Scientist: A tryptophan, lying in a strand just after a pair of glycines, marks the site on this target, a thioredoxin from Actinomycetes.

The target sequence is MPAHSSRPVDSITEQTFAERVLQTERPVLVQFWATWCHPCRMVTPIVEQLAAEQSDHLDVVKVDLDEEPGLAAQLGITSVPAFVVYNGGQPTGGWVGAVPKHVLEEKLNSILRGGG

The starting nanobody is QVQLQESGGGLVQAGGSLRLSCTTSGRTDSTGASSWFRQAPGEEREFVGAIILIFGGTYYADSVKGRFTISRDNAKNTFYLQMNSLKTEDTAVYYCAASEVWTPTFGESDVDYWGQGTQVTVSS

Co-folded model of the target and the binder:
Amino acid sequence: MPAHSSRPVDSITEQTFAERVLQTERPVLVQFWATWCHPCRMVTPIVEQLAAEQSDHLDVVKVDLDEEPGLAAQLGITSVPAFVVYNGGQPTGGWVGAVPKHVLEEKLNSILRGGG
Amino acid sequence: QVQLQESGGGLVQAGGSLRLSCTTSGRTDSTGASSWFRQAPGEEREFVGAIILIFGGTYYADSVKGRFTISRDNAKNTFYLQMNSLKTEDTAVYYCAASEVWTPTFGESDVDYWGQGTQVTVSS
Repeated sequence: MPAHSSRPVDSITEQTFAERVLQTERPVLVQFWATWCHPCRMVTPIVEQLAAEQSDHLDVVKVDLDEEPGLAAQLGITSVPAFVVYNGGQPTGGWVGAVPKHVLEEKLNSILRGGG
Repeated sequence: QVQLQESGGGLVQAGGSLRLSCTTSGRTDSTGASSWFRQAPGEEREFVGAIILIFGGTYYADSVKGRFTISRDNAKNTFYLQMNSLKTEDTAVYYCAASEVWTPTFGESDVDYWGQGTQVTVSS
């Protein structure tokens, strides 16, 4: 596996959400997306790059709202692309919208520091 | 940069209604929360309510629940605070606010951009 290549972010389902997002001690960035969402597709390579760069302290996963409507409803997600950070099994912050990489990093870091 | 401008403040009798508007510019800048705060003379600024795009919901301080409603018109880049059943203790300068990220604390420290404020005065 090339150590410097990014790779696709893992897809999460209703069945795997608790294990991968809620029951880990690591912070998790969850991207909520849908195939009809053009901005979601534009931001995906940025998220994949960030996931590879920060894998030592952050897990990054994605949820397809079209394939997981029950999970979307349980979590109350109504807009895409949406980004929610989970820490200790709790959502600690998030945002909606595709943004450039440096803005994404600023938003993420703000949440990881405890919002400020 | 996001710029915020409140309008709709004024003098109203207790039991009356007033609607505040907050117009935003810089559409790509505010992606977390749109919120209202208020500050009475001699008091700290306090949270009134927010609309959060991620969850599609509105959230209110206990003191205003059932009387105030927040809504948003994306086509106009505007969100509103509808204030009904107004009381004299609602007298304050009202500020609209925007946060680039949402967090569960709803504190002033989470706000990235503030409006200039609009005075609401409720007379008995």

How do they meet?

Colleague: Every structure and outcome here is a prediction, not an experimental measurement. With each chain numbered sequentially, the binder's Thr31 in CDR1, Ile54 in CDR2 and Trp102 in CDR3 form backbone-to-backbone hydrogen bonds with target Val96, Thr78 and Gly94, respectively. Ile54 also rests against that tryptophan, Trp95, and binder Glu100 forms a salt bridge with target Lys107.

Scientist: Let the template be the best design so far, with all replacements made in the binder. What does Asp29Leu/Val101Leu do?

Colleague: The modelled interface deteriorates sharply. Val101 sits against Lys107 and Ile111 on a target helix, while Asp29 only grazes Lys107. The mutant has no reliable placement, so its contacts are unknown.

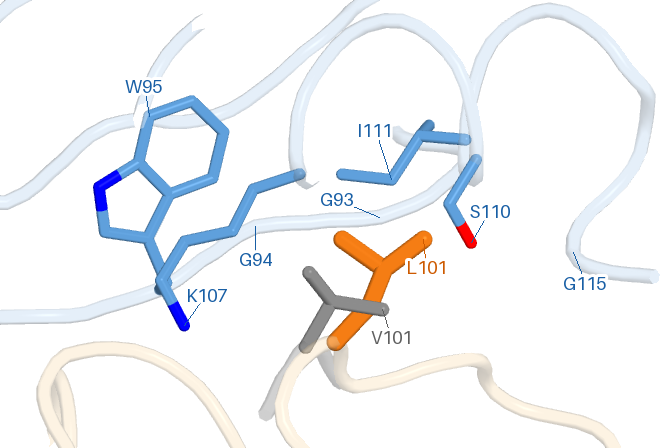
Val101Leu is overlaid on the template's pose near target Lys107 and Ile111, with the old side chain gray, the new orange and target residues blue. Dashes in these pictures mark polar contacts in a single prediction; the text follows the consensus of the predictions, so the two can differ.

Scientist: And Asp29Arg/Val101Tyr?

Colleague: It scores far below the template. Tyr101 keeps target Ile111 but trades Lys107 for Ser110, and Arg29 finds no lasting partner. The ring may be too bulky, or arginine may repel the lysine.

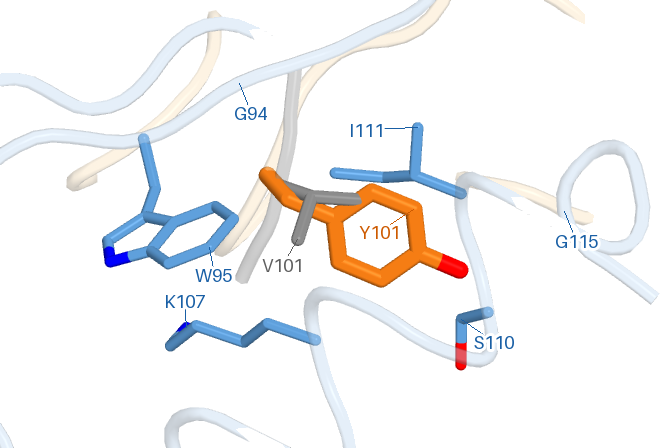
Val101Tyr is shown with target Lys107, Ser110 and Ile111.

Scientist: What about Phe55Gly/Thr103Val?

Colleague: That is computed to be very unfavorable, with no dependable pose. Glycine removes the ring covering target Ile77 and loosens the backbone. Thr103 only skims target Thr92 and Gly93, though its replacement could also contribute.

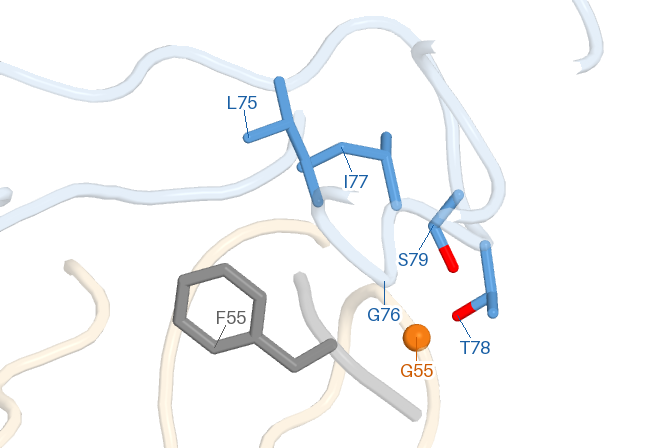
Phe55Gly is overlaid on the template's pose beside target Ile77.

Scientist: How does Ile52Val/Val101Ile fare?

Colleague: The modelled interface improves, and this mutant becomes the template. Ile101 meets target Lys107 and Ile111 as valine does, perhaps filling the space better while keeping a branch near the backbone. Position 52 makes no persistent target contact either way, but an indirect effect is possible.

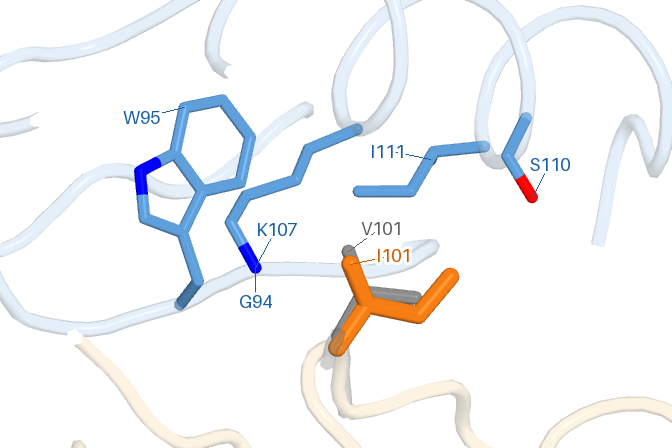
Val101Ile appears beside target Trp95, Lys107 and Ile111.

Scientist: What happens with Ile54Val/Trp102Gln?

Colleague: It is predicted to weaken binding greatly, and no trustworthy pose emerges. In the template, Ile54 covers target Gly94, Trp95 and Val96, while Trp102 lies over Pro91 and Gly93. Glycines leave a strand's surface exposed, and smaller side chains probably cover it poorly.

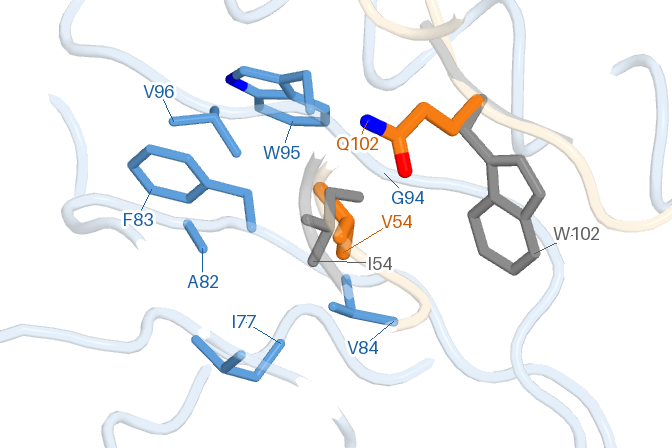
Ile54Val/Trp102Gln is shown with target Gly94, Trp95 and Val96.

Scientist: And Leu53Asp/Ile101Asn/Thr103His?

Colleague: This is expected to be a much weaker binder, and its placement is uncertain. Polar groups replace Leu53 against target Val96 and Ile101 against the helix, plausibly a poor match for those carbon-rich surfaces.

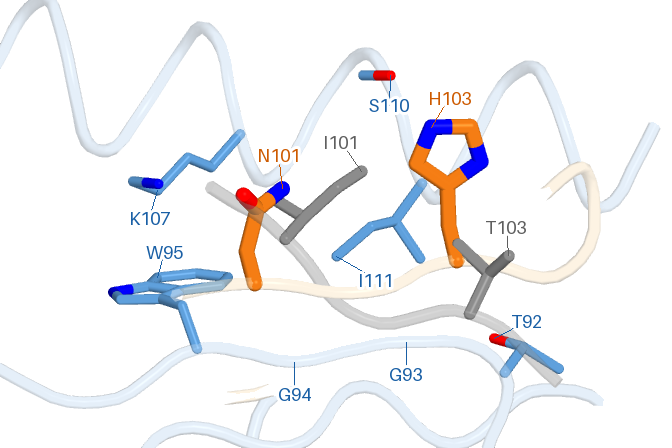
Ile101Asn/Thr103His appears with target Thr92, Lys107 and Ile111.

Scientist: What of Leu53Asn/Phe55Tyr/Glu100Gln?

Colleague: It scores far below the template. Asn53 loses the hydrogen bond to target Thr78 and only brushes Val96, while Tyr55 touches Gly76 as well as Ile77. Neutral Gln100 keeps a backbone hydrogen bond to target Lys107 but cannot form the salt bridge, and binder Ser30 loses its bond to that lysine.

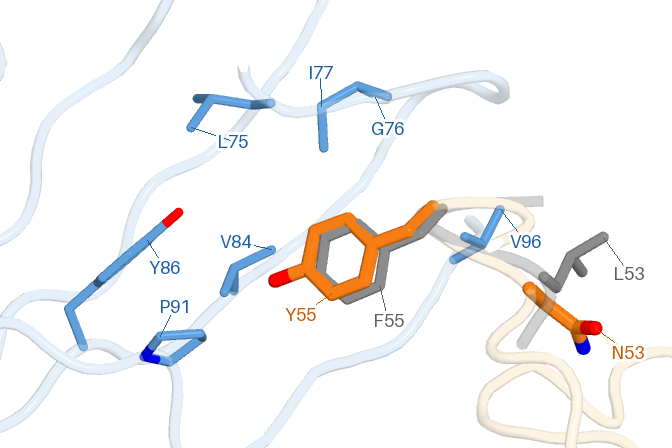
Leu53Asn/Phe55Tyr is shown with target Gly76, Ile77 and Val96.

Scientist: And Leu53Ile/Phe55Pro/Glu100Gln?

Colleague: The combination is computed to be highly unfavorable, leaving no credible pose. It removes the charge facing target Lys107 and the ring on Ile77, and proline may distort CDR2.

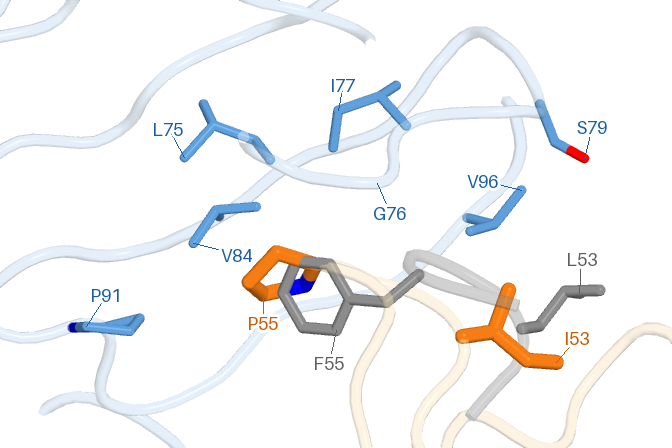
Leu53Ile/Phe55Pro appears near target Ile77, Ser79 and Val96.

Scientist: How about Ile54Met/Glu100His/Pro104Asn?

Colleague: The modelled interface deteriorates. Met54 reaches further, to target Ile77, Ala82 and Val84, and Asn104 adds a backbone bond with Thr92. However, the salt bridge disappears, as do the bonds from binder Ser30 to target Lys107 and binder Leu53 to target Thr78. Those losses seem to outweigh the gains.

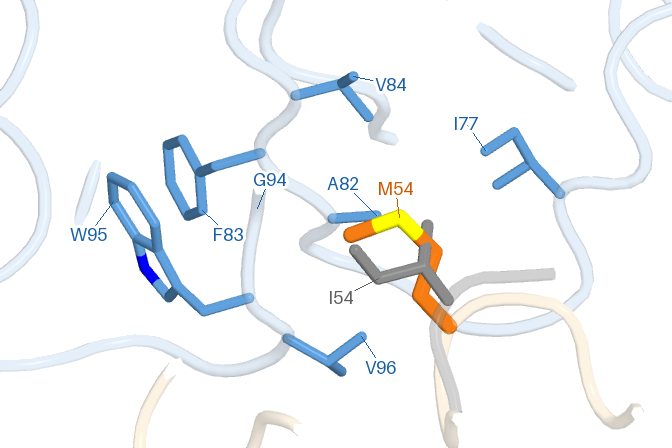
Ile54Met is shown among target Ile77, Ala82, Val84 and Trp95.

Scientist: What does Thr31Val/Phe55Ser do?

Colleague: Binding is predicted to weaken substantially, and the mutant cannot be placed reliably. Thr31 bonds to target Val96 through its backbone, which valine could also do, so losing the ring against Ile77 is the likelier cause.

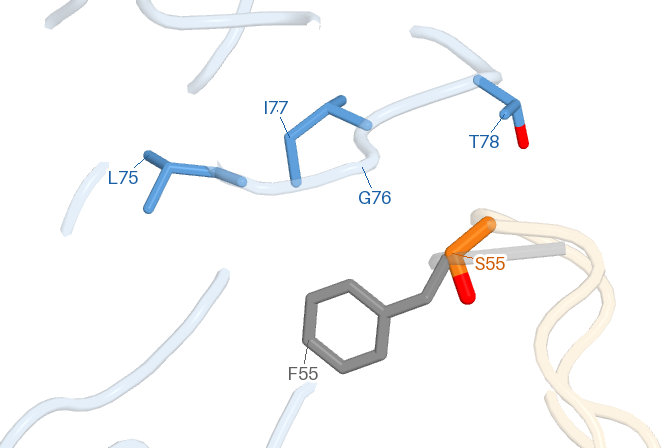
Phe55Ser is overlaid on the template's pose near target Gly76 and Ile77.

Scientist: And Ser30Leu/Gly32Ala?

Colleague: It scores above the template and takes its place. Leu30 gives up serine's hydrogen bond to target Lys107 and settles against Gly97 and Val99. Ala32 lightly brushes target Trp95 and Val96 as well as Gly94. The added nonpolar contact may compensate for binder Thr31 losing its bond to target Val96, and Leu53 its packing there.

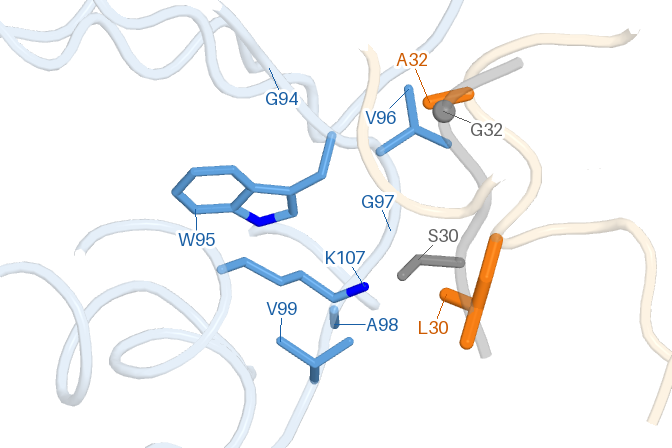
Ser30Leu/Gly32Ala appears with target Trp95, Gly97, Val99 and Lys107.

Scientist: What about Leu53His/Pro104Gly?

Colleague: The modelled interface deteriorates severely. His53 retains the backbone bond to target Thr78, but Gly104 scarcely reaches Thr92, where proline packs. Glycine may also make CDR3 too flexible, although histidine's share is unresolved.

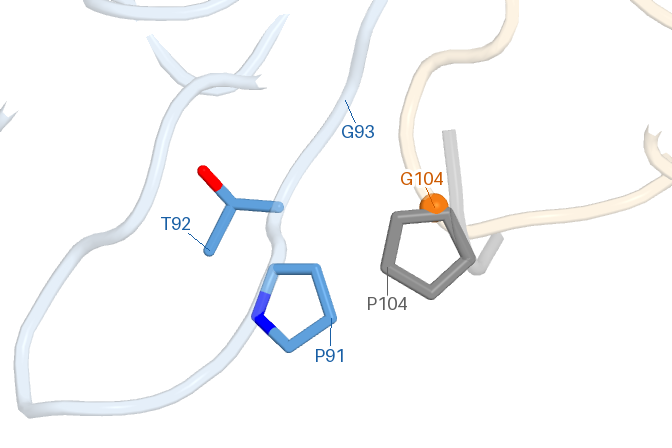
Pro104Gly is shown beside target Pro91, Thr92 and Gly93.

Scientist: And Arg27Tyr/Leu30Trp/Phe55Glu?

Colleague: A far weaker binder is expected, with no convincing pose. In this template, Phe55 contacts target Ile77, Val84 and Pro91, a nonpolar patch where a carboxylate is probably costly. Trp30 may also crowd leucine's spot, while Arg27 has no regular contact to lose.

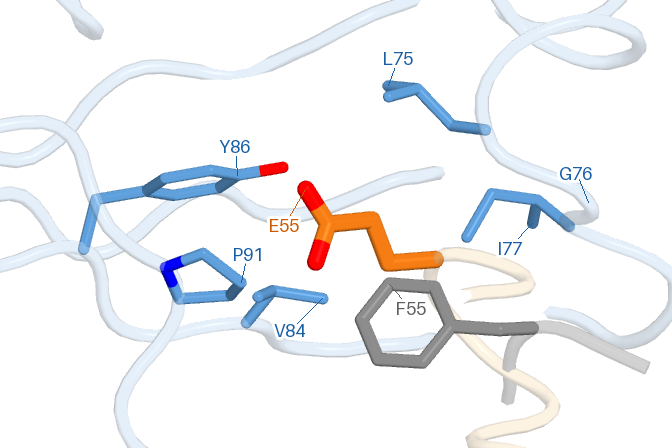
Phe55Glu appears among target Ile77, Val84 and Pro91.

Scientist: How does Ala32Met/Ile54Met fare?

Colleague: It is computed to be unfavorable. Met32 lies against target Gly94 and Trp95, but Met54 leaves that strand for Ile77 and Val84 and loses the backbone bond with Thr78. The long side chains may compete for space.

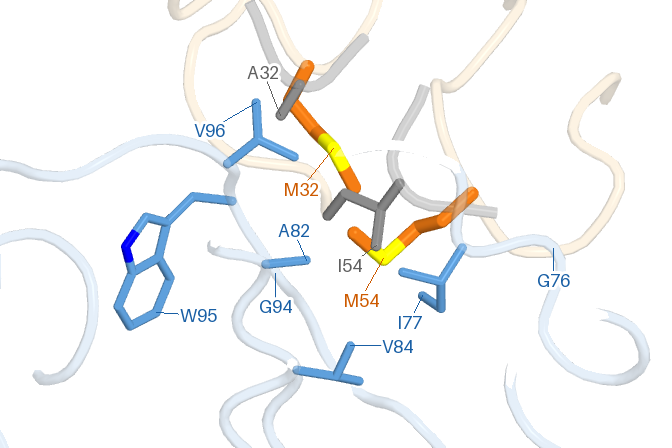
Ala32Met/Ile54Met is shown with target Ile77, Val84, Gly94 and Trp95.

Scientist: What happens with Phe55Trp/Glu100Trp?

Colleague: This mutant scores far below the template. Trp55 leaves target Ile77 and extends to Thr92 and Gly93, while Trp100 forfeits the salt bridge. Binder Trp102 loses target Pro91 and Gly93, and binder Thr103 and Pro104 move onto target Ile111. The added bulk appears to displace CDR3.

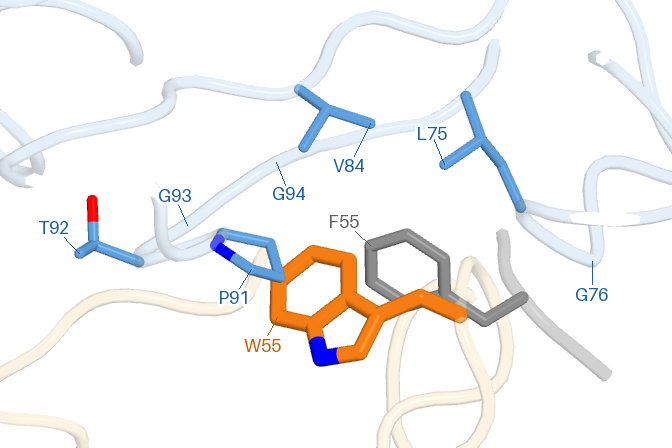
Phe55Trp appears near target Val84, Pro91, Thr92 and Gly93.

Scientist: And Arg27Lys/Ala32Met/Ile54Val?

Colleague: It is predicted to weaken binding considerably. Met32 covers target Gly94 through Val96, while Val54 touches Ile77 instead and lacks the Thr78 bond. Binder Leu53 regains target Val96, and position 27 stays unengaged. Again, Met32 accompanies the departure of residue 54 from the strand, suggesting crowding.

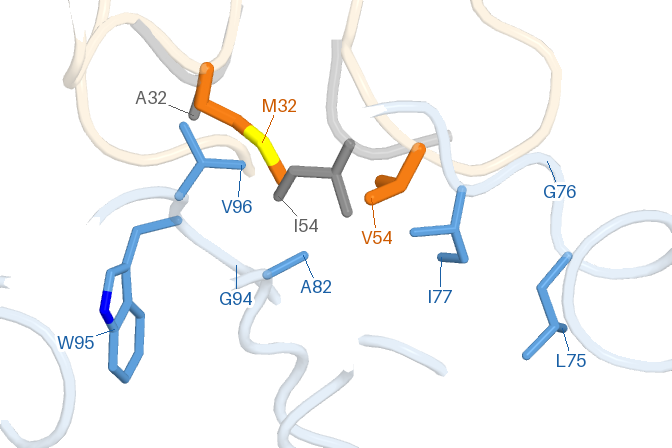
Ala32Met/Ile54Val is shown with target Ile77, Trp95 and Val96.

Scientist: What of Ala33Val/Leu53Thr/Ser99Ala?

Colleague: These replacements are computed to be favorable and are carried into the template. Thr53 keeps the backbone bond to target Thr78 and adds packing against Val96. Positions 33 and 99 have no stable target contact before or after. They might help shape the loops, but the contacts cannot apportion the gain.

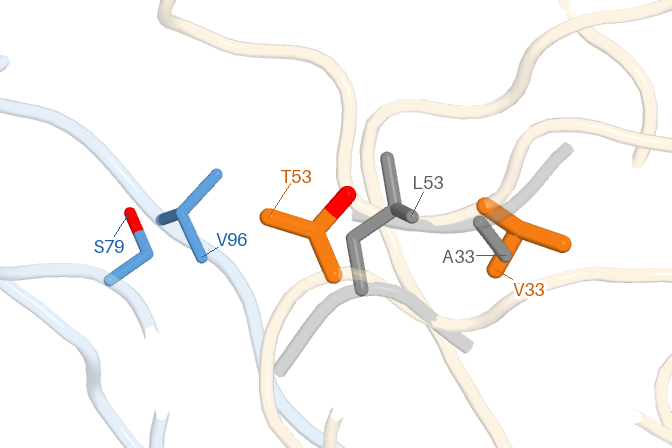
Ala33Val/Leu53Thr appears with target Ser79 and Val96.

Scientist: And Asp29Phe/Thr53Leu?

Colleague: The modelled interface deteriorates. Leu53 keeps target Thr78 and Val96 and adds Ser79, but Phe29 merely grazes Val96, and binder Leu30 loses target Gly97 and Val99. The cost may therefore lie in a disturbed CDR1.

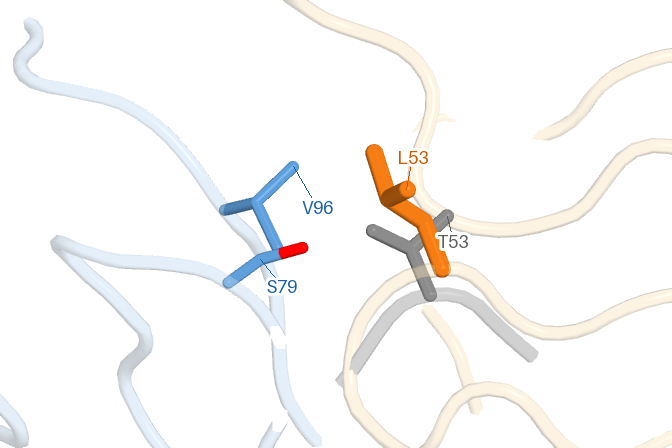
Thr53Leu is shown beside target Ser79 and Val96.

Scientist: How about Leu30Tyr/Trp102Asp/Thr103Val?

Colleague: It is expected to be a much weaker binder, with no reliable pose. A small charged group replaces the broad ring over target Pro91 and Gly93, probably a poor exchange, and tyrosine may not fit leucine's place by Val99.

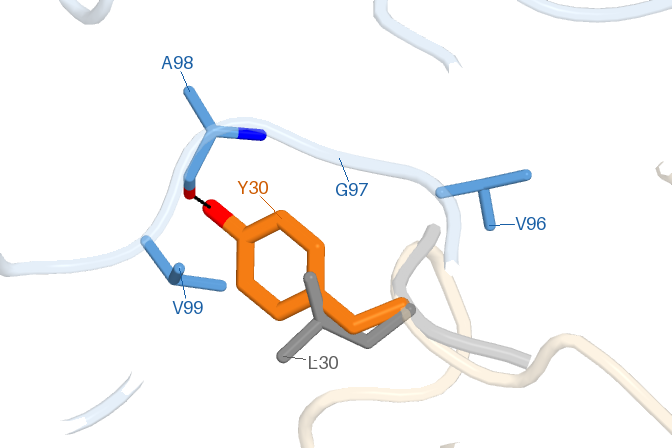
Leu30Tyr appears near target Gly97 and Val99.

Scientist: Which design is best overall?

Colleague: The one carrying Ser30Leu/Gly32Ala/Ala33Val/Ile52Val/Leu53Thr/Ser99Ala/Val101Ile. It scores far above the starting nanobody, and its interface is predicted with confidence.

Its sequence is QVQLQESGGGLVQAGGSLRLSCTTSGRTDLTAVSSWFRQAPGEEREFVGAIVTIFGGTYYADSVKGRFTISRDNAKNTFYLQMNSLKTEDTAVYYCAAAEIWTPTFGESDVDYWGQGTQVTVSS

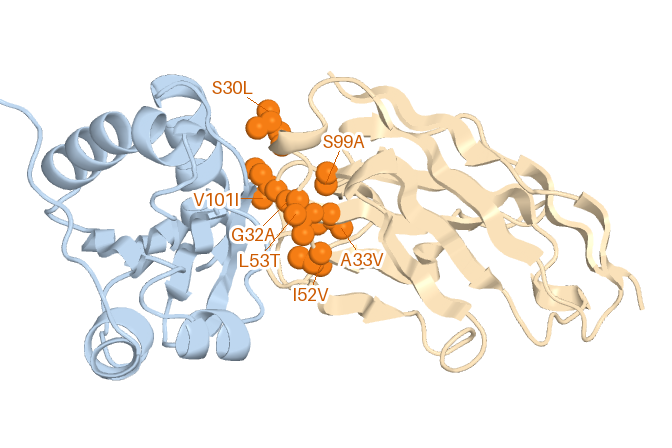
The final complex shows the target in pale blue and the binder in pale orange, with side chains that differ from the start as orange spheres.

Scientist: So what does this target want from a binder?

Colleague: The predictions favor nonpolar cover for the target strand around Trp95, anchored by backbone hydrogen bonds. Binder Ile54 covers that strand and bonds with target Thr78, while Trp102 lays its ring over target Pro91 and Gly93 and bonds with Gly94.

Around them, the favored binder has Phe55 against target Ile77 and Val84, Leu30 against Gly97 and Val99, compact Thr53 against Val96, and rigid Pro104 against Thr92. Toward the target helix, it offers acidic Glu100 to Lys107 and branched Ile101 to Lys107 and Ile111.

The predictions discourage small or polar substitutes for the binder's rings at 55 and 102, loss of the charge at 100, methionine or valine at 54, and extra bulk at 32 or 55. Because every mutant combines replacements, these preferences for single positions remain inferences.